Side-chain swaps in a minibinder against a DUF1934 protein

The target was a bacterial DUF1934 domain-containing protein.

Target sequence: MEKDVIISIKGTQKYENADQDVIELVTEGRLEREGGSYTLSYQESELTGLEGTLTTFQIEPERVTLLRVGEYNSQMVFEEGRRHMAMYNTPYGAMTVGVNTRHLLAELDDQGGDIEIDYAIEIDHAIAGRNIFQIKVKEADGISLKQ

Starting minibinder sequence: SDEIDEIIEELKDYIENDKDDNMFAKFKKRMIRIIIKMLENKKIRKMLEKEKDKLVRMVRRLLKHLKKPTLEDIILLQLLNIIDLIFDVIEANQ

The predicted pose of the binder on its target:
Amino acid sequence: MEKDVIISIKGTQKYENADQDVIELVTEGRLEREGGSYTLSYQESELTGLEGTLTTFQIEPERVTLLRVGEYNSQMVFEEGRRHMAMYNTPYGAMTVGVNTRHLLAELDDQGGDIEIDYAIEIDHAIAGRNIFQIKVKEADGISLKQ
Amino acid sequence: SDEIDEIIEELKDYIENDKDDNMFAKFKKRMIRIIIKMLENKKIRKMLEKEKDKLVRMVRRLLKHLKKPTLEDIILLQLLNIIDLIFDVIEANQ
């Protein structure tokens, strides 16, 4: 199964004294199913700061992988109860960037659905920020949002 | 070149004027200071000549998103990819 979708993404940053404003994006993308897994993809724009990048969410029953490929490259893995970490070496020392997922809800079928990811970014094993992604996926029905 | 000097000054202005002191803010400033130090190095600037347009574009995109509400994930990705670009150039010249 493979089809065009409209993807709504709402990102919320949580700080103790200053919850950051929601970043909202509505974009065209593709939804694919292979076995028991869904793949959701879209092209980034200049609006998000990642122009030239294809962003892919790989959705499994208990894991979501966020892959970025192109001008910007990264991988983030969201899985409740398991911290996922990467080490970066710089000329001035090594650092560790980690993702600690507090809550993961992915309710998709062939017509779309909802994903919610509540997680913390950790730098050198200390919480640097906490974010919530809220993603809604709907069939495109021939509607184009292309600009 | 004048463009690299311009982005160095803009990055310094950001560090000087940013009052945030949370953990992510400290990380951003540390990474930006590393970028400034590398761009002020004459050997590294010479190595970057072929990648100059890409470097300037990436730093200006970072600066734009530092000045507006942007997800921390995006800022982190931009910073790390700028450092990777510079580091790849340094390694290619060894």
């Amino acid at each position: 199964m493979e089809k065009d979708v409209i993807i709504s993404i709402k990102g919320t940053q949580k700080y103790e004294n200053a919850d950051q404003d929601v970043i909202e994006l509505v974009t065209e993308g593709r939804l694919e199913r292979e076995g028991g897994s869904y793949t959701l993809s879209y092209q980034e724009s200049e609006l998000t700061g990642l122009e030239g990048t294809l962003t892919t969410f790989q959705i499994e029953p208990e894991r979501v992988t966020l892959l970025r490929v192109g001008e910007y490259n990264s991988q983030m893995v969201f899985e409740e109860g398991r911290r996922h970490m990467a080490m970066y070496n710089t000329p001035y020392g090594a650092m560790t960037v980690g993702v600690n997922t507090r809550h993961l809800l992915a309710e998709l079928d062939d017509q779309g659905g909802d994903i919610e990811i509540d997680y913390a970014i950790e730098i050198d094993h200390a919480i640097a920020g906490r974010n919530i992604f809220q993603i809604k996926v709907k069939e495109a029905d021939g509607i184009s949002l292309k600009q | 070149s004048d463009e690299i000097d311009e982005i160095i000054e803009e990055l310094k202005d950001y560090i000087e004027n940013d009052k945030d002191d949370n953990m992510f803010a400290k990380f951003k400033k540390r990474m930006i200071r590393i970028i400034i130090k590398m761009l002020e190095n004459k050997k590294i600037r010479k190595m970057l000549e072929k990648e100059k347009d890409k470097l300037v574009r990436m730093v200006r995109r970072l600066l734009k998103h530092l000045k507006k509400p942007t997800l921390e994930d995006i800022i982190l990705l931009q910073l790390l990819n700028i450092i990777d670009l510079i580091f790849d150039v340094i390694e290619a010249n060894q």

All the structures and binding effects described here were predicted by computer, and none was measured in a laboratory.

1. The first mutant carried I74Q, in helix 5 of the binder, and computed binding stayed about level with that of the starting design. Ile74 had rested against the target's Leu50, and glutamine did the same, probably because its stem offered enough nonpolar surface to stand in. Elsewhere the binder gained salt bridges to the target's Glu46 and Arg68, to no net effect. The starting design remained the best design so far.

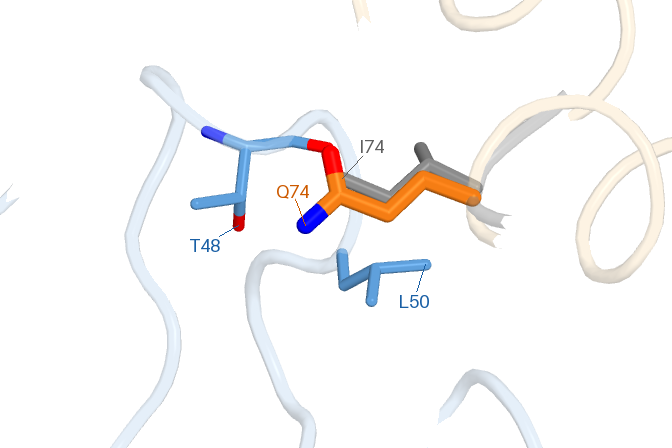
The I74Q swap near target Thr48 and Leu50, with the old side chain in gray, the new one in orange and the target's residues in blue. Only one of the repeated predictions is pictured each time, with dashes for its possible hydrogen bonds; some don't hold up in repeat predictions, and the text doesn't count them.

2. With F27S, in helix 2, computed binding went up. The binder's Phe27 had lain across the target's Met95 and Ile123, whereas serine touched only Ile123. Farther off, binder Lys64 formed a salt bridge with target Glu46. The ring may have been too bulky for this spot on the target's strands, so that removing it let the binder settle more comfortably. F27S was carried forward.

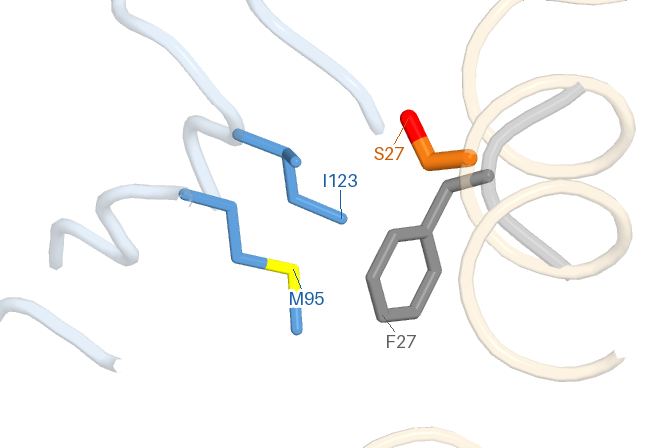
The F27S swap beside Met95 and Ile123 of the target.

3. H65N, in helix 4, made a far poorer predicted binder. The histidine had sat against the target's loop residue Gly49. With asparagine, the binder could not be placed reliably on the target, so there were no new contacts to interpret. Perhaps the shorter side chain failed to reach the loop, though that was only an inference. His65 stayed.

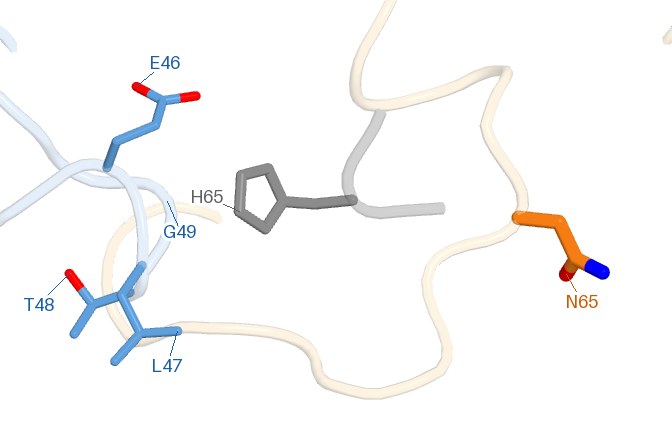
The H65N mutant laid onto the earlier design's pose, with target Glu46, Leu47, Thr48 and Gly49.

4. Computed binding went down with L80A, in helix 5. The binder's Leu80 had leaned on the target's Tyr88, and alanine still touched that ring. A methyl group buries much less surface than a leucine side chain, which probably weakened the contact. Binder Lys64 also lost its salt bridge to target Glu46, and binder Glu72 its hydrogen bond to target Tyr15. The swap was dropped.

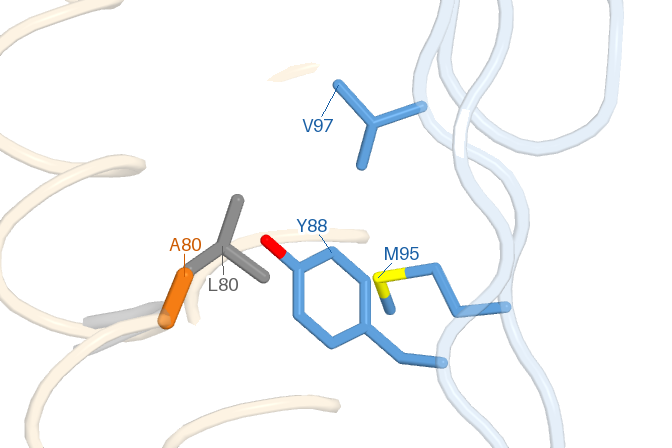
The L80A swap with the target's Tyr88, Met95 and Val97.

5. Q78F, also in helix 5, left computed binding about the same. The binder's Gln78 had hydrogen-bonded to the backbone of target Gly49 while lying against target Tyr72. Phenylalanine could not make that bond, but it covered both residues and reached target Leu50 as well. The added nonpolar contact may have made up for the lost polar one. With nothing gained overall, Gln78 was retained.

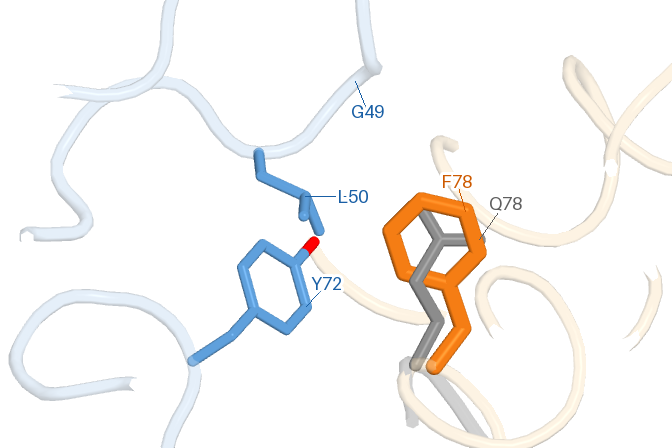
The Q78F swap among target Gly49, Leu50 and Tyr72.

6. The L71P mutant, altered in the loop before helix 5, was neither a better nor a poorer predicted binder. Leucine had spanned the target's Gly11, Gln13 and Ile23, while proline met only Ile23. Either the lost contacts mattered little, or proline, which often suits the start of a helix, compensated by stiffening the backbone. The design kept Leu71.

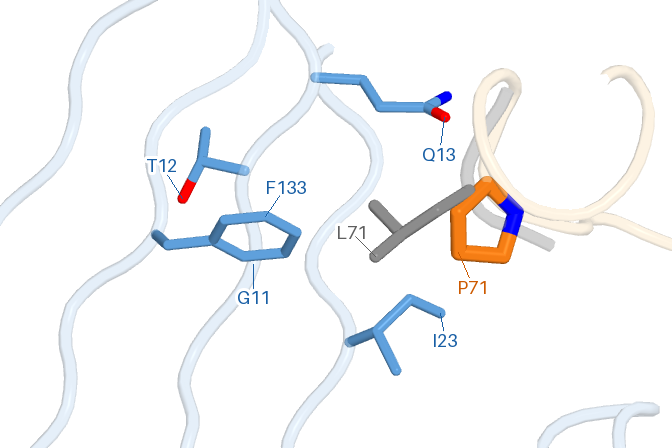
The L71P swap near target Gly11, Gln13, Ile23 and Phe133.

7. N41D, in the loop after helix 2, gave a better predicted binder. Asn41 had already made a hydrogen bond to the target's Tyr92; aspartate preserved it and also nestled against that residue. A carboxylate is a strong acceptor for a tyrosine hydroxyl, which could explain the benefit of a swap that hardly altered shape. The best design so far now held F27S and N41D.

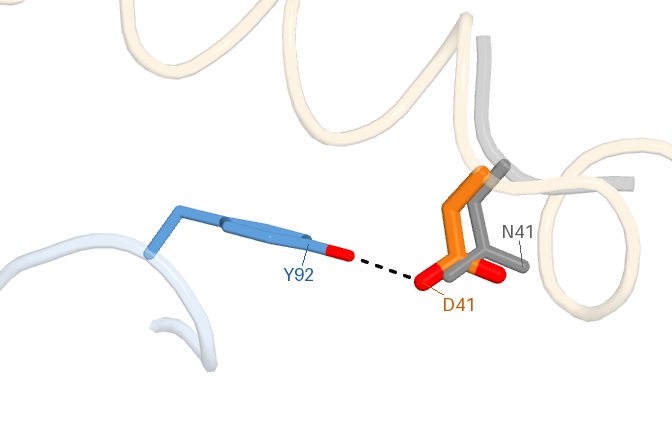
The N41D swap next to the target's Tyr92.

8. With N81D, in helix 5, computed binding went down sharply. Like asparagine, aspartate lay against the target's Tyr72 and hydrogen-bonded to the backbone of target Asn73, so its own contacts did not explain the fall. One possibility was that a negative charge was costly to bury against this loop, close to target Glu71. Binder Arg61 also lost its contact with target Gly49 and its hydrogen bond to Tyr72. Asn81 was kept.

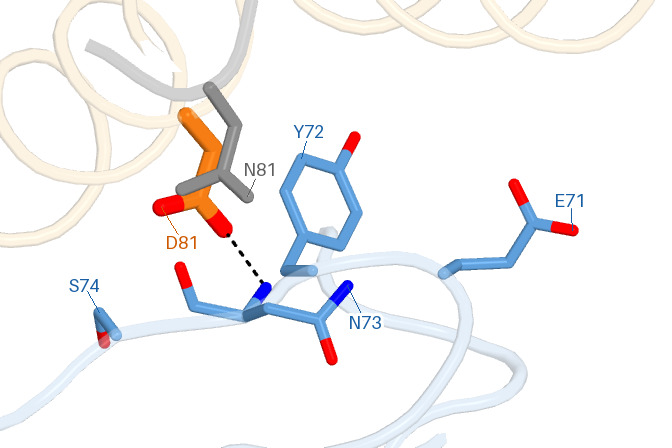
The N81D swap alongside target Glu71, Tyr72, Asn73 and Ser74.

9. E72M, at the start of helix 5, sent computed binding up. The binder's Glu72 had touched the target's Gln13 and hydrogen-bonded to its Tyr15. Methionine retained a backbone hydrogen bond to Gln13 and laid its side chain against target Tyr15, Ile121, Gly129 and Arg130. A flexible, nonpolar chain seemed to suit this patch better than a carboxylate. Nearby, binder Lys68 gained a hydrogen bond to the backbone of target Leu47, and the backbone of binder Thr70 bonded to Gln13. E72M joined the best design so far.

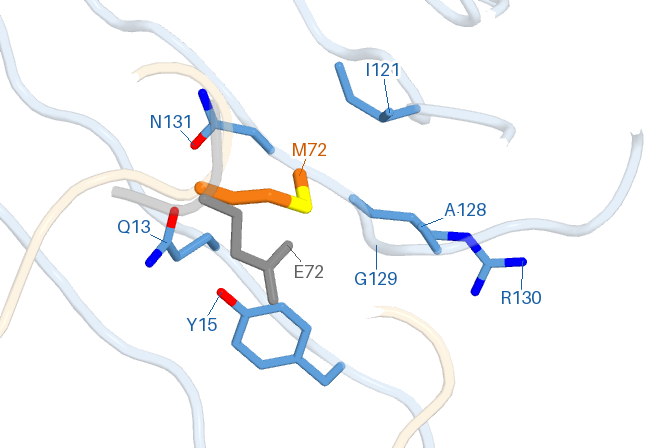
The E72M swap with target residues including Gln13, Tyr15, Ile121, Gly129 and Arg130.

10. Computed binding hardly moved with M23L, in helix 2. Methionine had only grazed the target's Ala126, Ile127 and Ala128, and leucine sat more firmly against the alanines. However, the neighbouring binder residue, Phe24, lost its backbone-to-backbone hydrogen bond with Ala128, which may have cancelled any benefit of the closer fit. The swap was not carried forward.

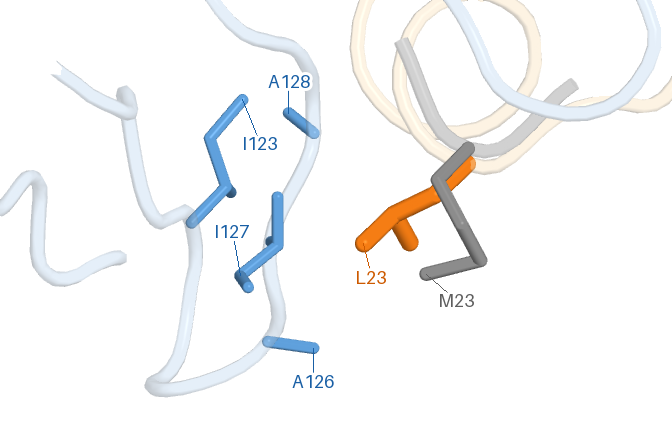
The M23L swap near Ile123, Ala126, Ile127 and Ala128 of the target.

11. R61Q, in helix 4, produced about as good a predicted binder as the best design so far. Arginine had formed salt bridges with the target's Glu46 and Glu71, touched its Gly49 and Tyr72, and hydrogen-bonded to that tyrosine. Glutamine kept the Gly49 contact and bonded to the backbone of Glu46. The salt bridges thus appeared dispensable, as they often are where water competes for the charges. Arg61 stayed in place.

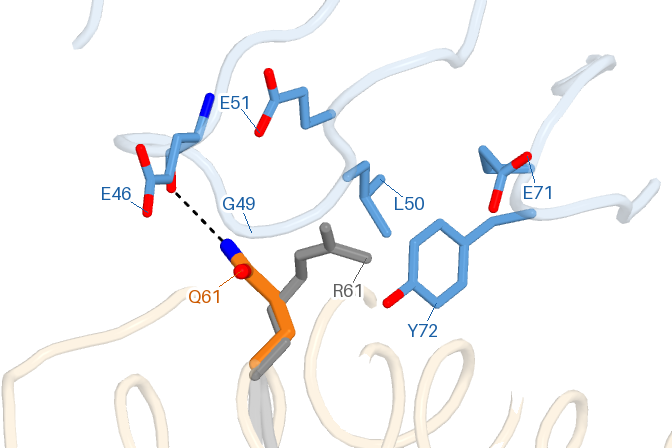
The R61Q swap amid target residues including Glu46, Gly49, Glu71 and Tyr72.

12. After K54R, earlier in helix 4, computed binding was essentially unchanged. Lysine had scarcely reached the target's Glu71, whereas arginine made both a salt bridge with it and a hydrogen bond to its backbone. The cost of immobilizing a long side chain and stripping away its water may have offset these bonds. The design retained Lys54.

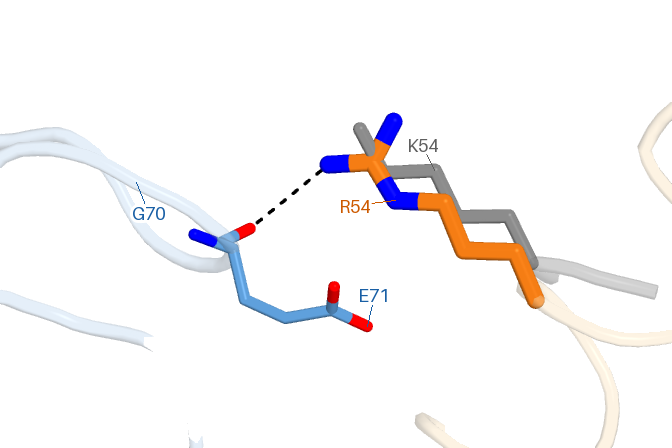
The K54R swap beside target Gly70 and Glu71.

13. The L77V mutant, changed in helix 5, was a better predicted binder. Leucine had contacted the target's Leu50, Arg68, Tyr72 and Ser74, and valine kept all but Arg68. Elsewhere, binder Ile74 reached target Gly49, binder Arg30 bonded to the backbone of target Ala94, and binder Asp41 regained a hydrogen bond to target Tyr92. The shorter side chain may have let the surfaces seat more closely while keeping the site hydrophobic. L77V was carried forward.

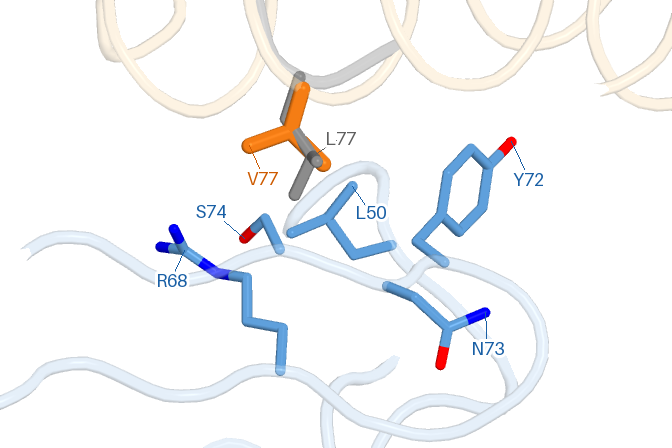
The L77V swap with the target's Leu50, Arg68, Tyr72, Asn73 and Ser74.

14. H65Q, in helix 4, made no real difference to computed binding. Glutamine lay against the target's Gly49 just as histidine had, while binder Arg61 traded its hydrogen bond to target Tyr72 for a salt bridge with target Glu71. Glutamine is a methylene longer than asparagine, which had fared so badly here, suggesting that this position needed reach more than a ring. His65 was retained.

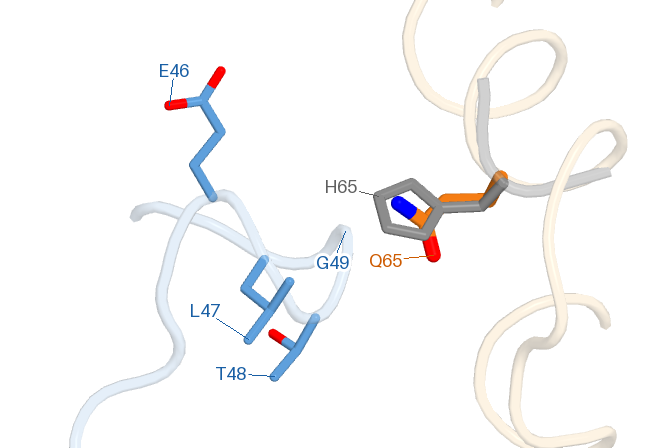
The H65Q swap near target Glu46, Leu47, Thr48 and Gly49.

15. With F87N, toward the end of helix 5, computed binding held steady. The phenylalanine ring had rested on the target's Thr90 and Pro91, and asparagine instead hydrogen-bonded to the backbone of target Asn89. This part of the target apparently accepted a nonpolar or a polar partner on similar terms. Phe87 remained.

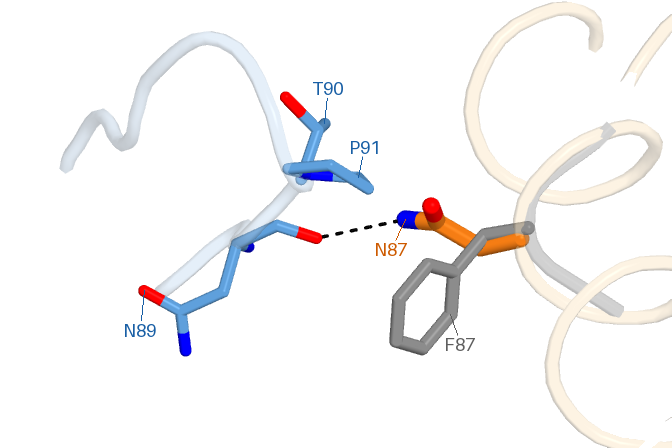
The F87N swap beside Asn89, Thr90 and Pro91 of the target.

16. D84S, in helix 5, yielded a comparable predicted binder. Aspartate had only brushed the target's Tyr88, and serine did no more. Elsewhere the binder exchanged hydrogen bonds to target Tyr92 and Ala94 for contacts with target Pro91 and Met95. Position 84 seemed too peripheral for its charge to matter, and the swap was set aside.

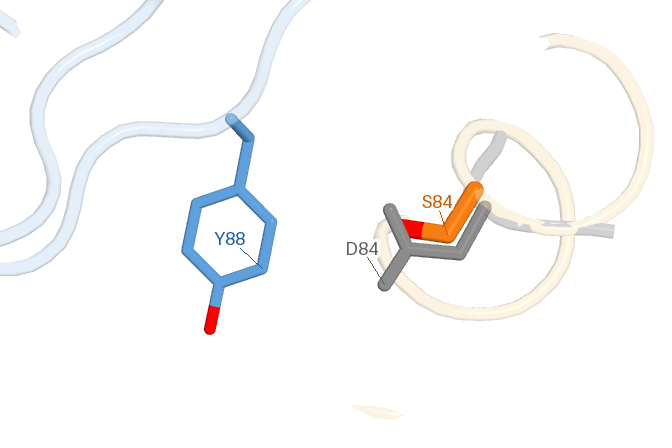
The D84S swap next to target Tyr88.

17. Computed binding went neither clearly up nor down with I83S, in the same helix. Isoleucine had made glancing contact with the target's Thr90 and Met95, and serine skimmed only Thr90. Unlike nearby Leu80 of the binder, this hydrophobic residue could be shortened without evident cost, probably because it had covered little of the target. Ile83 was kept.

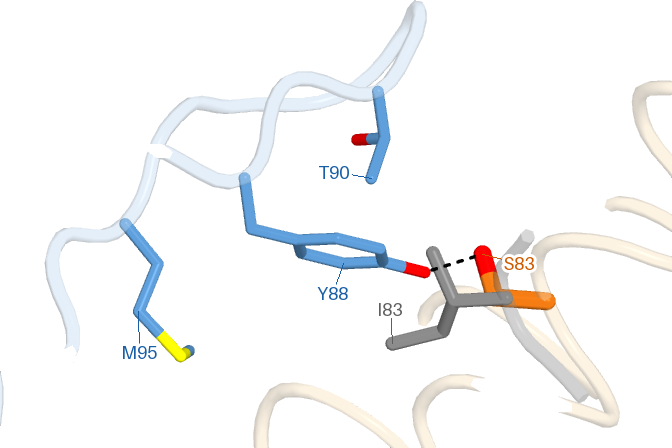
The I83S swap with target Tyr88, Thr90 and Met95.

18. The R57K mutant, altered in helix 4, was on a par with the best design so far as a predicted binder. Arginine had formed a salt bridge with the target's Glu71, while lysine found no lasting partner on the target. Together with K54R and R61Q, this suggested that adding or removing an individual salt bridge to Glu71 counted for little. Arg57 stayed.

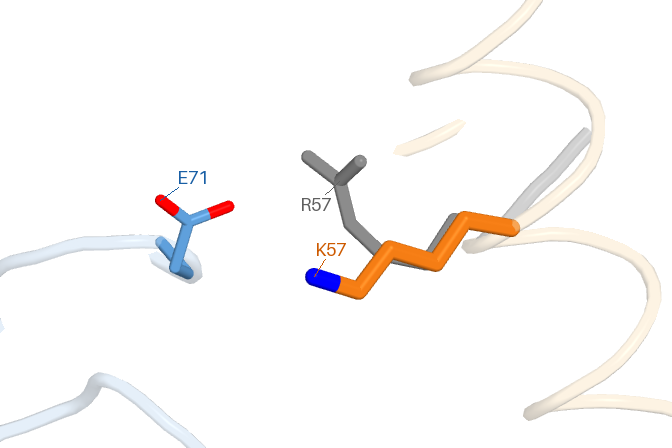
The R57K swap near the target's Glu71.

The best design overall combined F27S, N41D, E72M and L77V. It was a far better predicted binder than the start, and its interface was modelled with confidence.

Final sequence: SDEIDEIIEELKDYIENDKDDNMFAKSKKRMIRIIIKMLEDKKIRKMLEKEKDKLVRMVRRLLKHLKKPTLMDIILVQLLNIIDLIFDVIEANQ

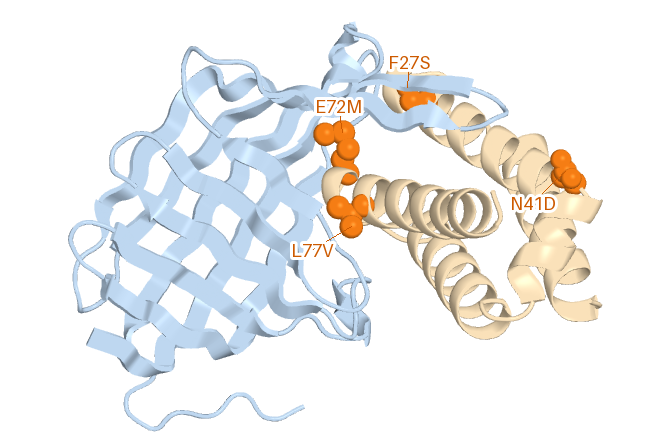
The whole final complex, with the target in pale blue, the binder in pale orange and the side chains that differ from the start as orange spheres.

What, then, did this target want from a binder? The predictions favored a helix 5 that met the target's strands and adjoining loops with hydrophobic side chains of well-matched size. That meant flexible methionine at binder position 72 against target Tyr15 and Ile121, compact valine at 77 against target Leu50 and Tyr72, and leucine rather than alanine at 80 against target Tyr88. Along helix 2, where binder Met31, Ile34 and Met38 covered the target around Tyr92 and Met95, they favored small serine over phenylalanine at 27. Just beyond that helix, they preferred aspartate at 41 as a hydrogen-bond partner for Tyr92.

Against the target's loops at Gly49 and Tyr72, the predictions favored a side chain with the reach of histidine or glutamine at binder position 65, and neutral asparagine at 81. The swaps most to be avoided were asparagine at 65 and aspartate at 81, followed by alanine at 80. Binder positions 23, 54, 57, 61, 71, 74, 78, 83, 84 and 87 each tolerated the one alternative tried. On this surface, computed binding depended more on suitable size and polarity at a few positions than on extra salt bridges.